# Editing a minibinder against the edge strand of HypA

The binder covers an exposed β-strand edge of the target, along with the neighboring sheet face and a flanking helix. Leucines and valines line one side of this strand, while glutamates and a nearby arginine lie on the other. The target is hydrogenase maturation factor HypA from Gammaproteobacteria.

Target sequence: MHELSLCRSLLRQILEVAEQHRVLAVTVVRLQVGPLSGVEPELLKTAFPLAAAGTLAESAKLNLTATCIEVYCGSCKKRSRAASNQLSCTSCGSCSTQLVSGDELILESVELTLDELSAIKCP

Starting binder, 94 residues: QRRRRGRLQRIFFSEGLAFYVEVPDPAAAERVVEVFRRVRRLMRELRPSLSEEEARRLFFALFRIRLRRLFRELESDAEFVGPRRLPAPPLRQQ

Co-folded model of the target and the binder:
Amino acid sequence: MHELSLCRSLLRQILEVAEQHRVLAVTVVRLQVGPLSGVEPELLKTAFPLAAAGTLAESAKLNLTATCIEVYCGSCKKRSRAASNQLSCTSCGSCSTQLVSGDELILESVELTLDELSAIKCP
Amino acid sequence: QRRRRGRLQRIFFSEGLAFYVEVPDPAAAERVVEVFRRVRRLMRELRPSLSEEEARRLFFALFRIRLRRLFRELESDAEFVGPRRLPAPPLRQQ
Repeated sequence: MHELSLCRSLLRQILEVAEQHRVLAVTVVRLQVGPLSGVEPELLKTAFPLAAAGTLAESAKLNLTATCIEVYCGSCKKRSRAASNQLSCTSCGSCSTQLVSGDELILESVELTLDELSAIKCP
Repeated sequence: QRRRRGRLQRIFFSEGLAFYVEVPDPAAAERVVEVFRRVRRLMRELRPSLSEEEARRLFFALFRIRLRRLFRELESDAEFVGPRRLPAPPLRQQ
């Protein structure tokens, strides 16, 4: 499943960042998902707990936010908002556009609980 | 000296950097997320005119200033630990 492989790659990146800390748990993972990313949000939500099982992120909440589609028009030299089924320029109607955003899957942030080493209090 | 067993840590990813923010309570945490998103929106407008290094410096400066203002408003001991360069780029798919 494409979404499962993406979740495993995501967790690898999170663990690389986290390994410099004494992490007790990853509690929230925030992703931004483009409408043109090829990623199904509902499948991502299903795959994430499977990939996270047995890791520091096992109980993490996955928070998804959709991004917007933007294109750059070579004729107008402008960026404009587009729809998933119509990537033409909204100003001039040209089909000669380049995708600026809307096809991405971005790790925005993670929330961690860190282990502050406890010292036993002395009387 | 006993300390609490865990601290709430948020790590934000932008401009090839990881920004570490310690947040002592859940209400402040949500406000920190909003600050981060506002800085990202501002950067989206400015980025075409900036080099990669200029964008990183500006993002850090803006995020730091707004966080310090927020923490002062909340009378919080929360700290902003400066950015670290990521060992690999953030996940990005086409």

The binder's first strand pairs with target residues E108 to L114, and its first helix lies over target R30 and E108. All structures and binding outcomes here come from prediction, not from measurement. Each step edits the reference, meaning the best design so far.

## Step 1: A88Y

Binder A88 sits in a loop with no lasting target contact. With tyrosine, predicted affinity is about unchanged, and the reference stays. Y88 reaches target E16, but that contact apparently adds little.

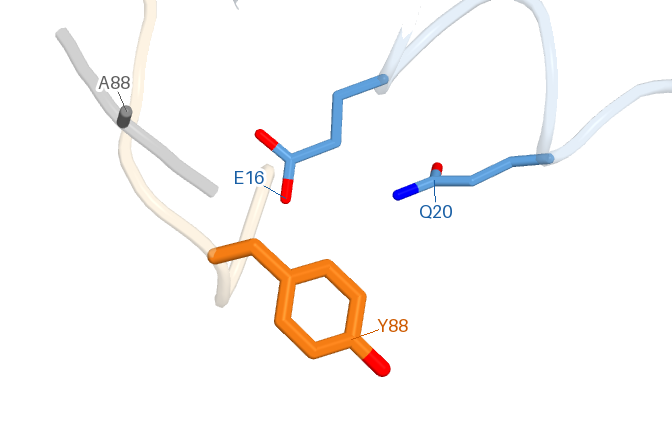
A88Y near target E16 and Q20, with the old binder overlaid on the new pose, the old side chain gray, the new one orange and target residues blue. These views use one predicted model apiece and draw its polar contacts as dashes; the text counts only contacts that most of the models share.

## Step 2: Q9M/F12Y

In the binder's first strand, Q9 pairs with the backbone of target L112 and touches L114, while F12 rests on target S109. The variant is a better predicted binder and becomes the reference.

The strand changes register: binder L8, R10 and Y12 now pair with target L114, L112 and V110. Y12 also contacts target V17 and L112 and hydrogen-bonds to H21. M9 meets target E111, which loses its salt bridge to binder R10. Tyrosine's ring and hydroxyl may suit this partly polar site, though neither edit is tested alone.

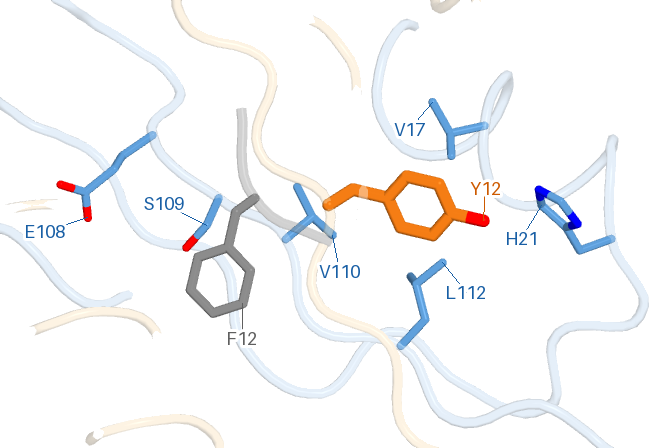
F12Y with target V17, H21, V110 and L112.

## Step 3: Y12V/R37H

Binder Y12 lies against target V17, H21 and L112. R37, in the binder's first helix, forms a salt bridge with target E108 and a hydrogen bond with T65. Predicted affinity falls sharply, and both edits are dropped. The binder has no reliable placement, possibly because the shorter side chains cannot reach those partners.

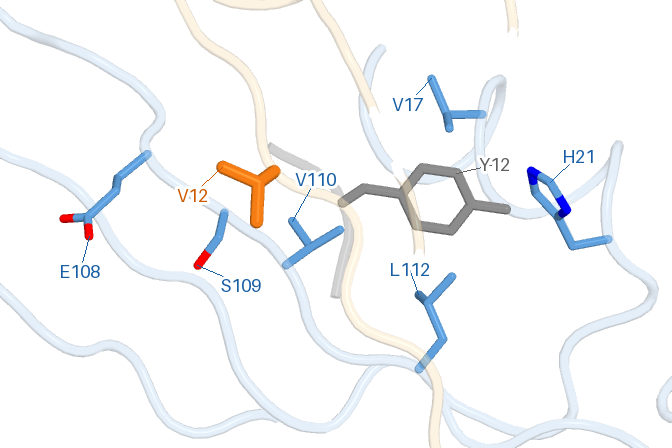
Y12V with target V17, H21, V110 and L112.

## Step 4: R40F/P87S/L91K

Binder R40 bonds with target Q32 and E108. In the binder's tail, P87 has no steady partner and L91 grazes target Q13 and L105. The predicted loss is large, so the reference stands. The pose becomes uncertain. Removing the R40 salt bridge is one plausible cause among the three changes.

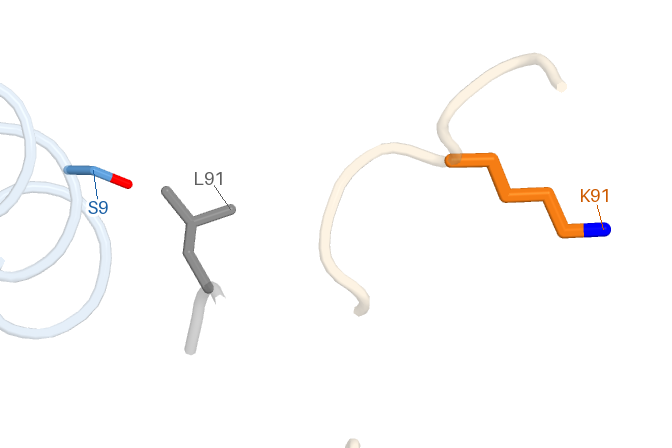
L91K near target S9, with the variant overlaid on the earlier pose.

## Step 5: Q93H

Near the binder's C-terminus, Q93 touches target H2 and V39. The predicted effect is positive, and histidine is carried forward. H93 makes no persistent target contact, so the contacts do not explain the gain.

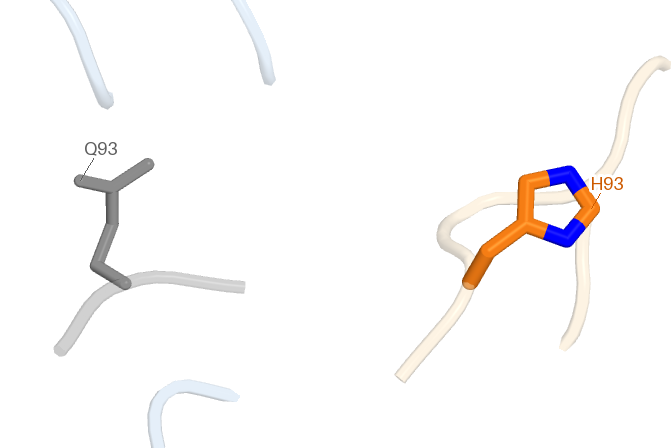
Q93H with the old binder overlaid on the new pose and no target residue close enough to draw.

## Step 6: R37F/P87S

Binder R37 holds target T65 and E108, while P87 has no regular contact. The pair is predicted to destabilize the complex strongly and is discarded. No dependable pose emerges. Phenylalanine cannot replace arginine's polar bonds, although losing the proline could also matter.

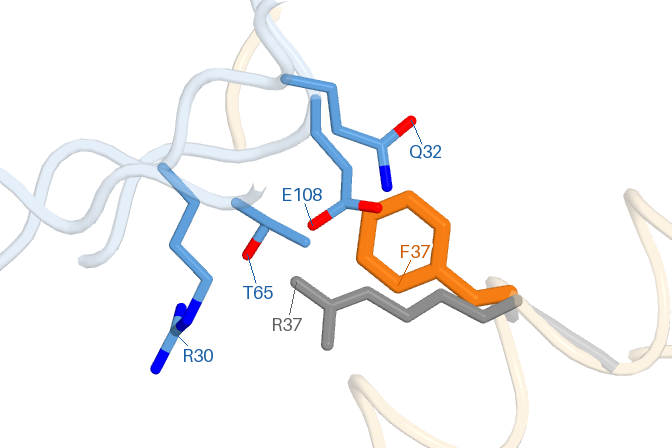
R37F overlaid on the earlier pose, with target R30, Q32, T65 and E108.

## Step 7: E30V

From the first helix, binder E30 forms a salt bridge with target R30. The valine variant is a poorer predicted binder, so glutamate stays. V30 finds no steady partner, and binder L17 loses contact with target V110. This single edit suggests that the charge pair is useful.

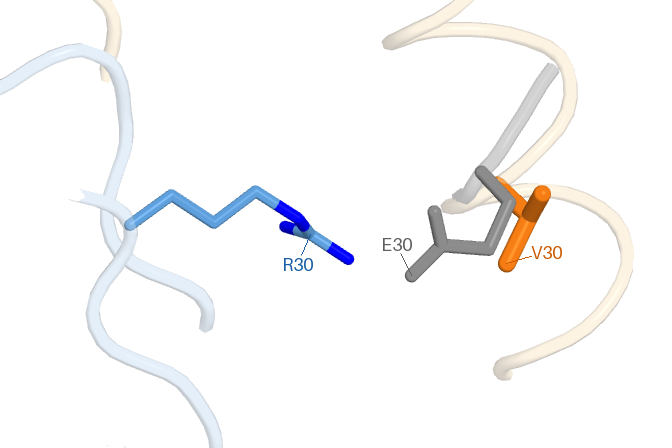
Binder edit E30V beside target R30.

## Step 8: Y12Q/P89V/L91V

Binder Y12 pairs with target V110 and leans on V17 and L112, while P89 and L91 have no stable contacts. The result is a large predicted loss, and nothing is kept. Placement is unreliable. As in step 3, removing the aromatic ring may contribute, but the accompanying edits obscure its share.

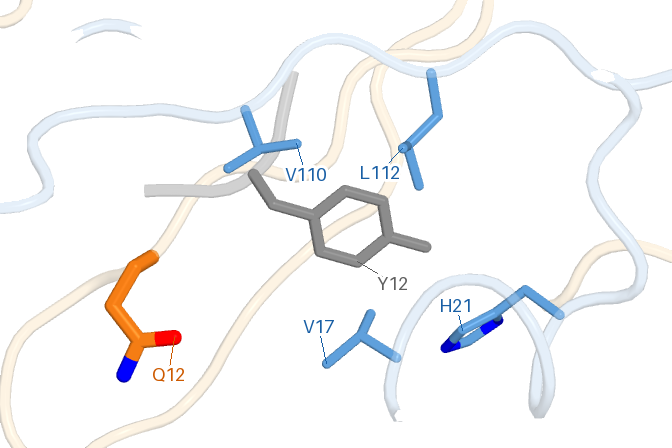
Y12Q overlaid on the earlier pose, with target V17, H21, V110 and L112.

## Step 9: M9L

Binder M9 lies against target E111. Predicted affinity rises with leucine, giving a new reference.

L9 only brushes target R30 and S109 to E111, but the strand slides again. Binder G6 now pairs with target L114, L8 with L112 and R10 with V110, while binder R5 reaches target L24. The gain probably owes more to this register than to leucine's own contacts.

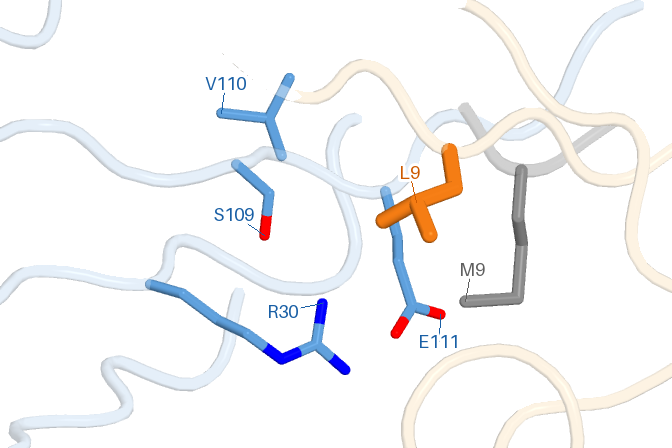
M9L with target R30, S109, V110 and E111, the old binder overlaid on the new pose.

## Step 10: L86R

Binder L86 is a loop residue without a lasting target contact. The predicted effect is strongly negative, and leucine is retained. The binder cannot be placed with confidence. Interface contacts offer no explanation, though L86 may support the binder's own fold.

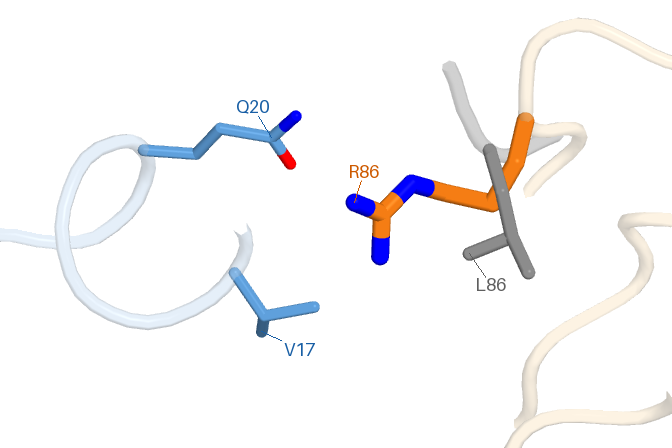
L86R overlaid on the earlier pose, near target V17 and Q20.

## Step 11: Q1E/R4M/L9R

Binder Q1 has no steady partner, R4 touches target L117, and L9 skims target R30 and the edge strand. Predicted affinity drops steeply, leaving the reference unchanged. The pose is unresolved. Repulsion between R9 and target R30 is conceivable, but the N-terminal edits could also be responsible.

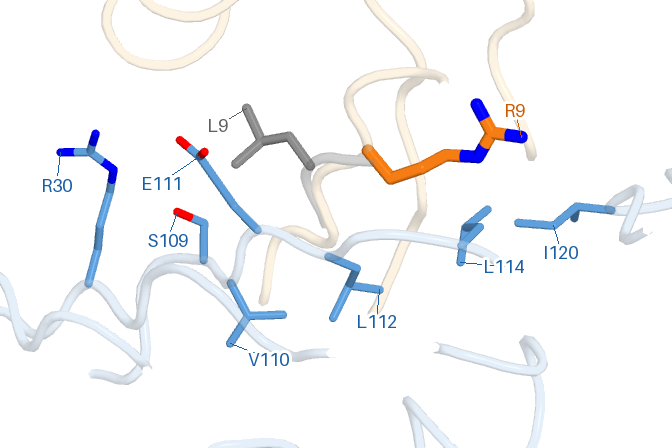
L9R with target R30, S109 to L112, L114 and I120.

## Step 12: A18E

A18, in the binder's second strand, makes no regular target contact. The variant is a much poorer predicted binder and is set aside. It yields no trustworthy pose, perhaps because a larger, charged side chain disturbs the binder's packing.

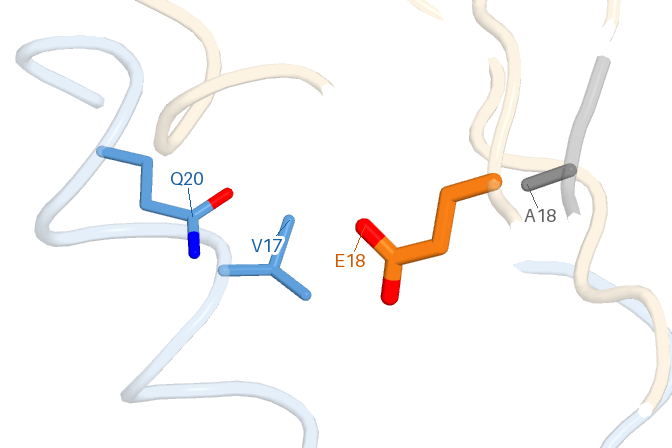
A18E overlaid on the earlier pose, near target V17 and Q20.

## Step 13: I11L

Binder I11, in the pairing strand, rests on target S109. The predicted effect is roughly neutral, and isoleucine stays. L11 lightly touches target E108 and S109, suggesting that a similar hydrophobic side chain is tolerated.

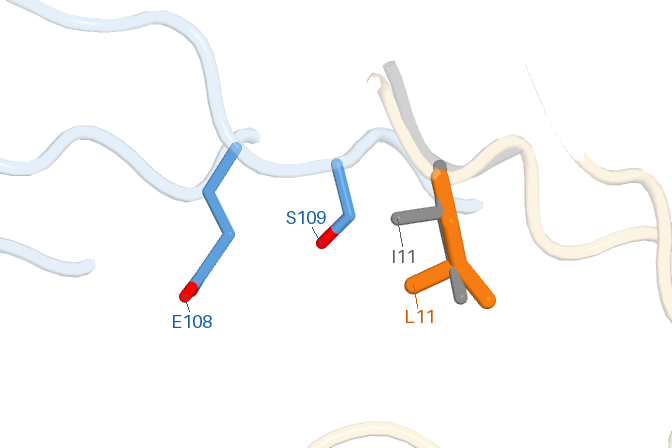
I11L beside target E108 and S109.

## Step 14: P26A/A88S

P26, in the binder's first helix, grazes target E111, and A88 has no persistent contact. A large predicted loss follows, and neither edit is kept. The binding mode is uncertain, and such sparse contacts do not account for the result.

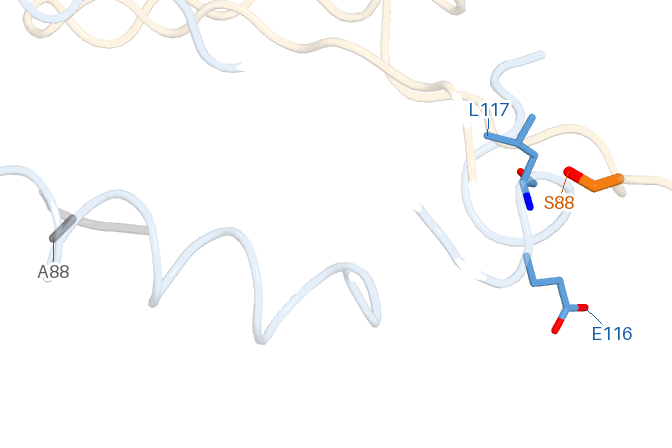
A88S overlaid on the earlier pose, near target E116 and L117.

## Step 15: I11S/E79D

Binder I11 contacts target S109, while E79 in the third strand has no steady target partner. These edits are predicted to destabilize the complex greatly and are dropped.

S11 only brushes target E108 and S109, D79 remains unengaged, and binder F36 gains contact with E108. Since leucine is tolerated at position 11, serine may lack the necessary hydrophobic bulk. Aspartate, a poor strand former, could also weaken the sheet.

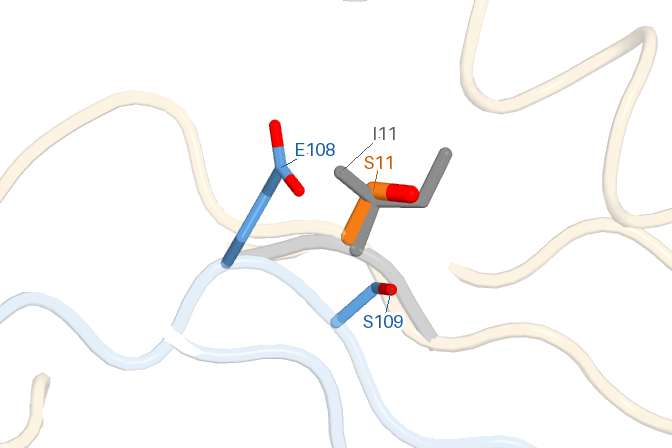
I11S beside target E108 and S109.

## Step 16: R10E/R37N/R84Y

Binder R10 pairs with target V110 and touches V17, R37 bonds with target T65 and E108, and R84 skims target I120 to C122. Predicted affinity falls far below the reference, which stays.

E10 keeps the backbone pairing but rests on V110, and Y84 has no lasting contact. N37 hydrogen-bonds to E108 without a salt bridge. Losing that charge pair and placing an acid against a hydrophobic residue are both plausible costs.

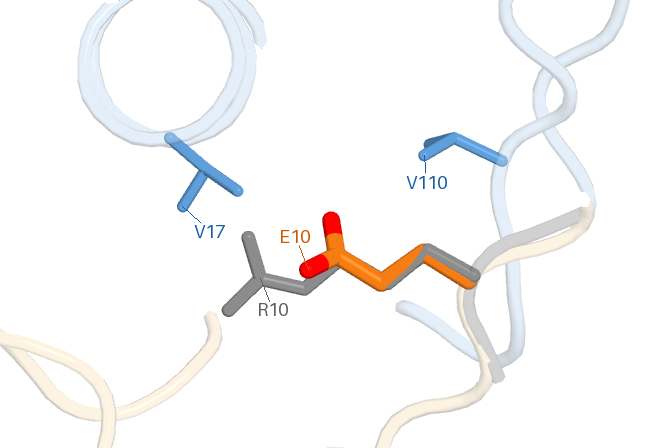
R10E with target V17 and V110.

## Step 17: L8S

Binder L8 pairs with the backbone of target L112 and nestles against L114 and I120. The predicted effect is strongly negative, so leucine remains. S8 hydrogen-bonds to target E111 instead, and binder R5 loses target L24. The leucine probably anchors the strand in a way that a small polar residue cannot.

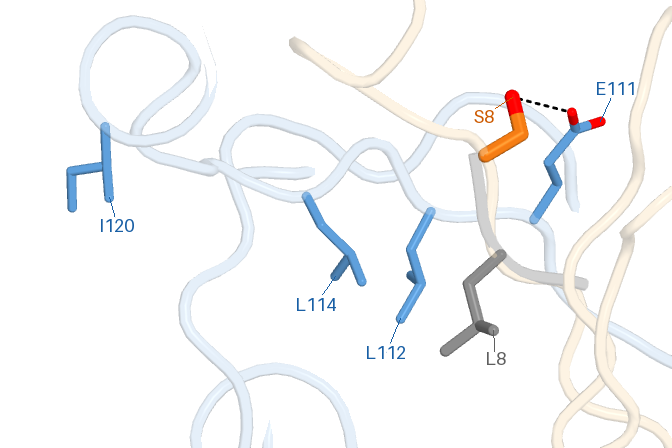
L8S with target E111, L112, L114 and I120.

## Step 18: R10V/E52R/L91F

Binder R10 pairs with target V110 and touches V17. Neither E52, in the second helix, nor L91 has a stable target contact. The outcome is a predicted gain, and all three edits enter the reference.

V10 keeps the pairing and sits against V110, while R52 stays unengaged. F91 settles among target S9, L10, L105 and L107, with its backbone bonding to Q13 and L107. Binder P89 and R92 also gain target Q13 and I106, respectively. The ring may secure the tail, and valine suits a hydrophobic strand position, but their contributions are not separated.

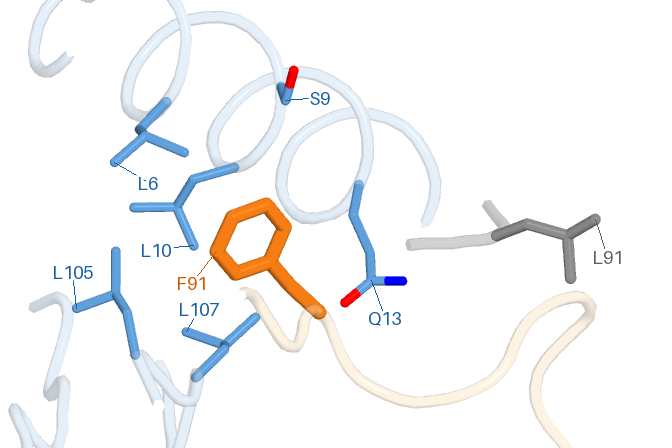
L91F with target L6, S9, L10, Q13, L105 and L107, the old binder overlaid on the new pose.

## The final design

The best design is the step 18 variant, a far better predicted binder than the start, with a confidently modelled interface. It carries Q9L/R10V/F12Y/E52R/L91F/Q93H.

Final sequence: QRRRRGRLLVIYFSEGLAFYVEVPDPAAAERVVEVFRRVRRLMRELRPSLSREEARRLFFALFRIRLRRLFRELESDAEFVGPRRLPAPPFRHQ

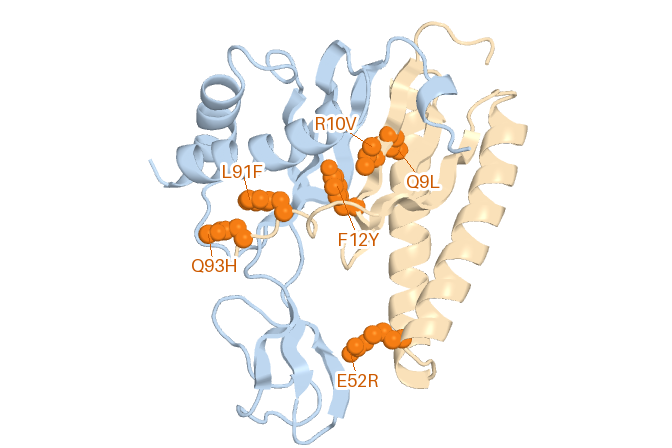
The final complex, with the target pale blue, the binder pale orange and side chains that differ from the start as orange spheres.

## What HypA wants from a binder

The predictions favor a strand that extends the target's sheet, with binder G6, L8, V10 and Y12 pairing with target L114, L112, V110 and E108. A substantial hydrophobic side chain at position 8 has direct support from a single edit. Leucine is favored at 9, and either isoleucine or leucine serves at 11. Valine at 10 and an aromatic residue at 12 fit well, though that evidence comes from combined edits.

Over the sheet face, the predictions favor complementary charges: binder E30 against target R30, R37 and R40 against target E108, and R7 against target E111. In the tail, the final model places aromatic F91 among the target's leucines, with binder F91 and H93 extending the backbone pairing to target L107 and L105.

The predictions argue against small polar residues in the strand's hydrophobic positions and against removing the helix's salt bridges. They also disfavor the charges tried at binder A18 and L86, even though neither residue steadily touches the target.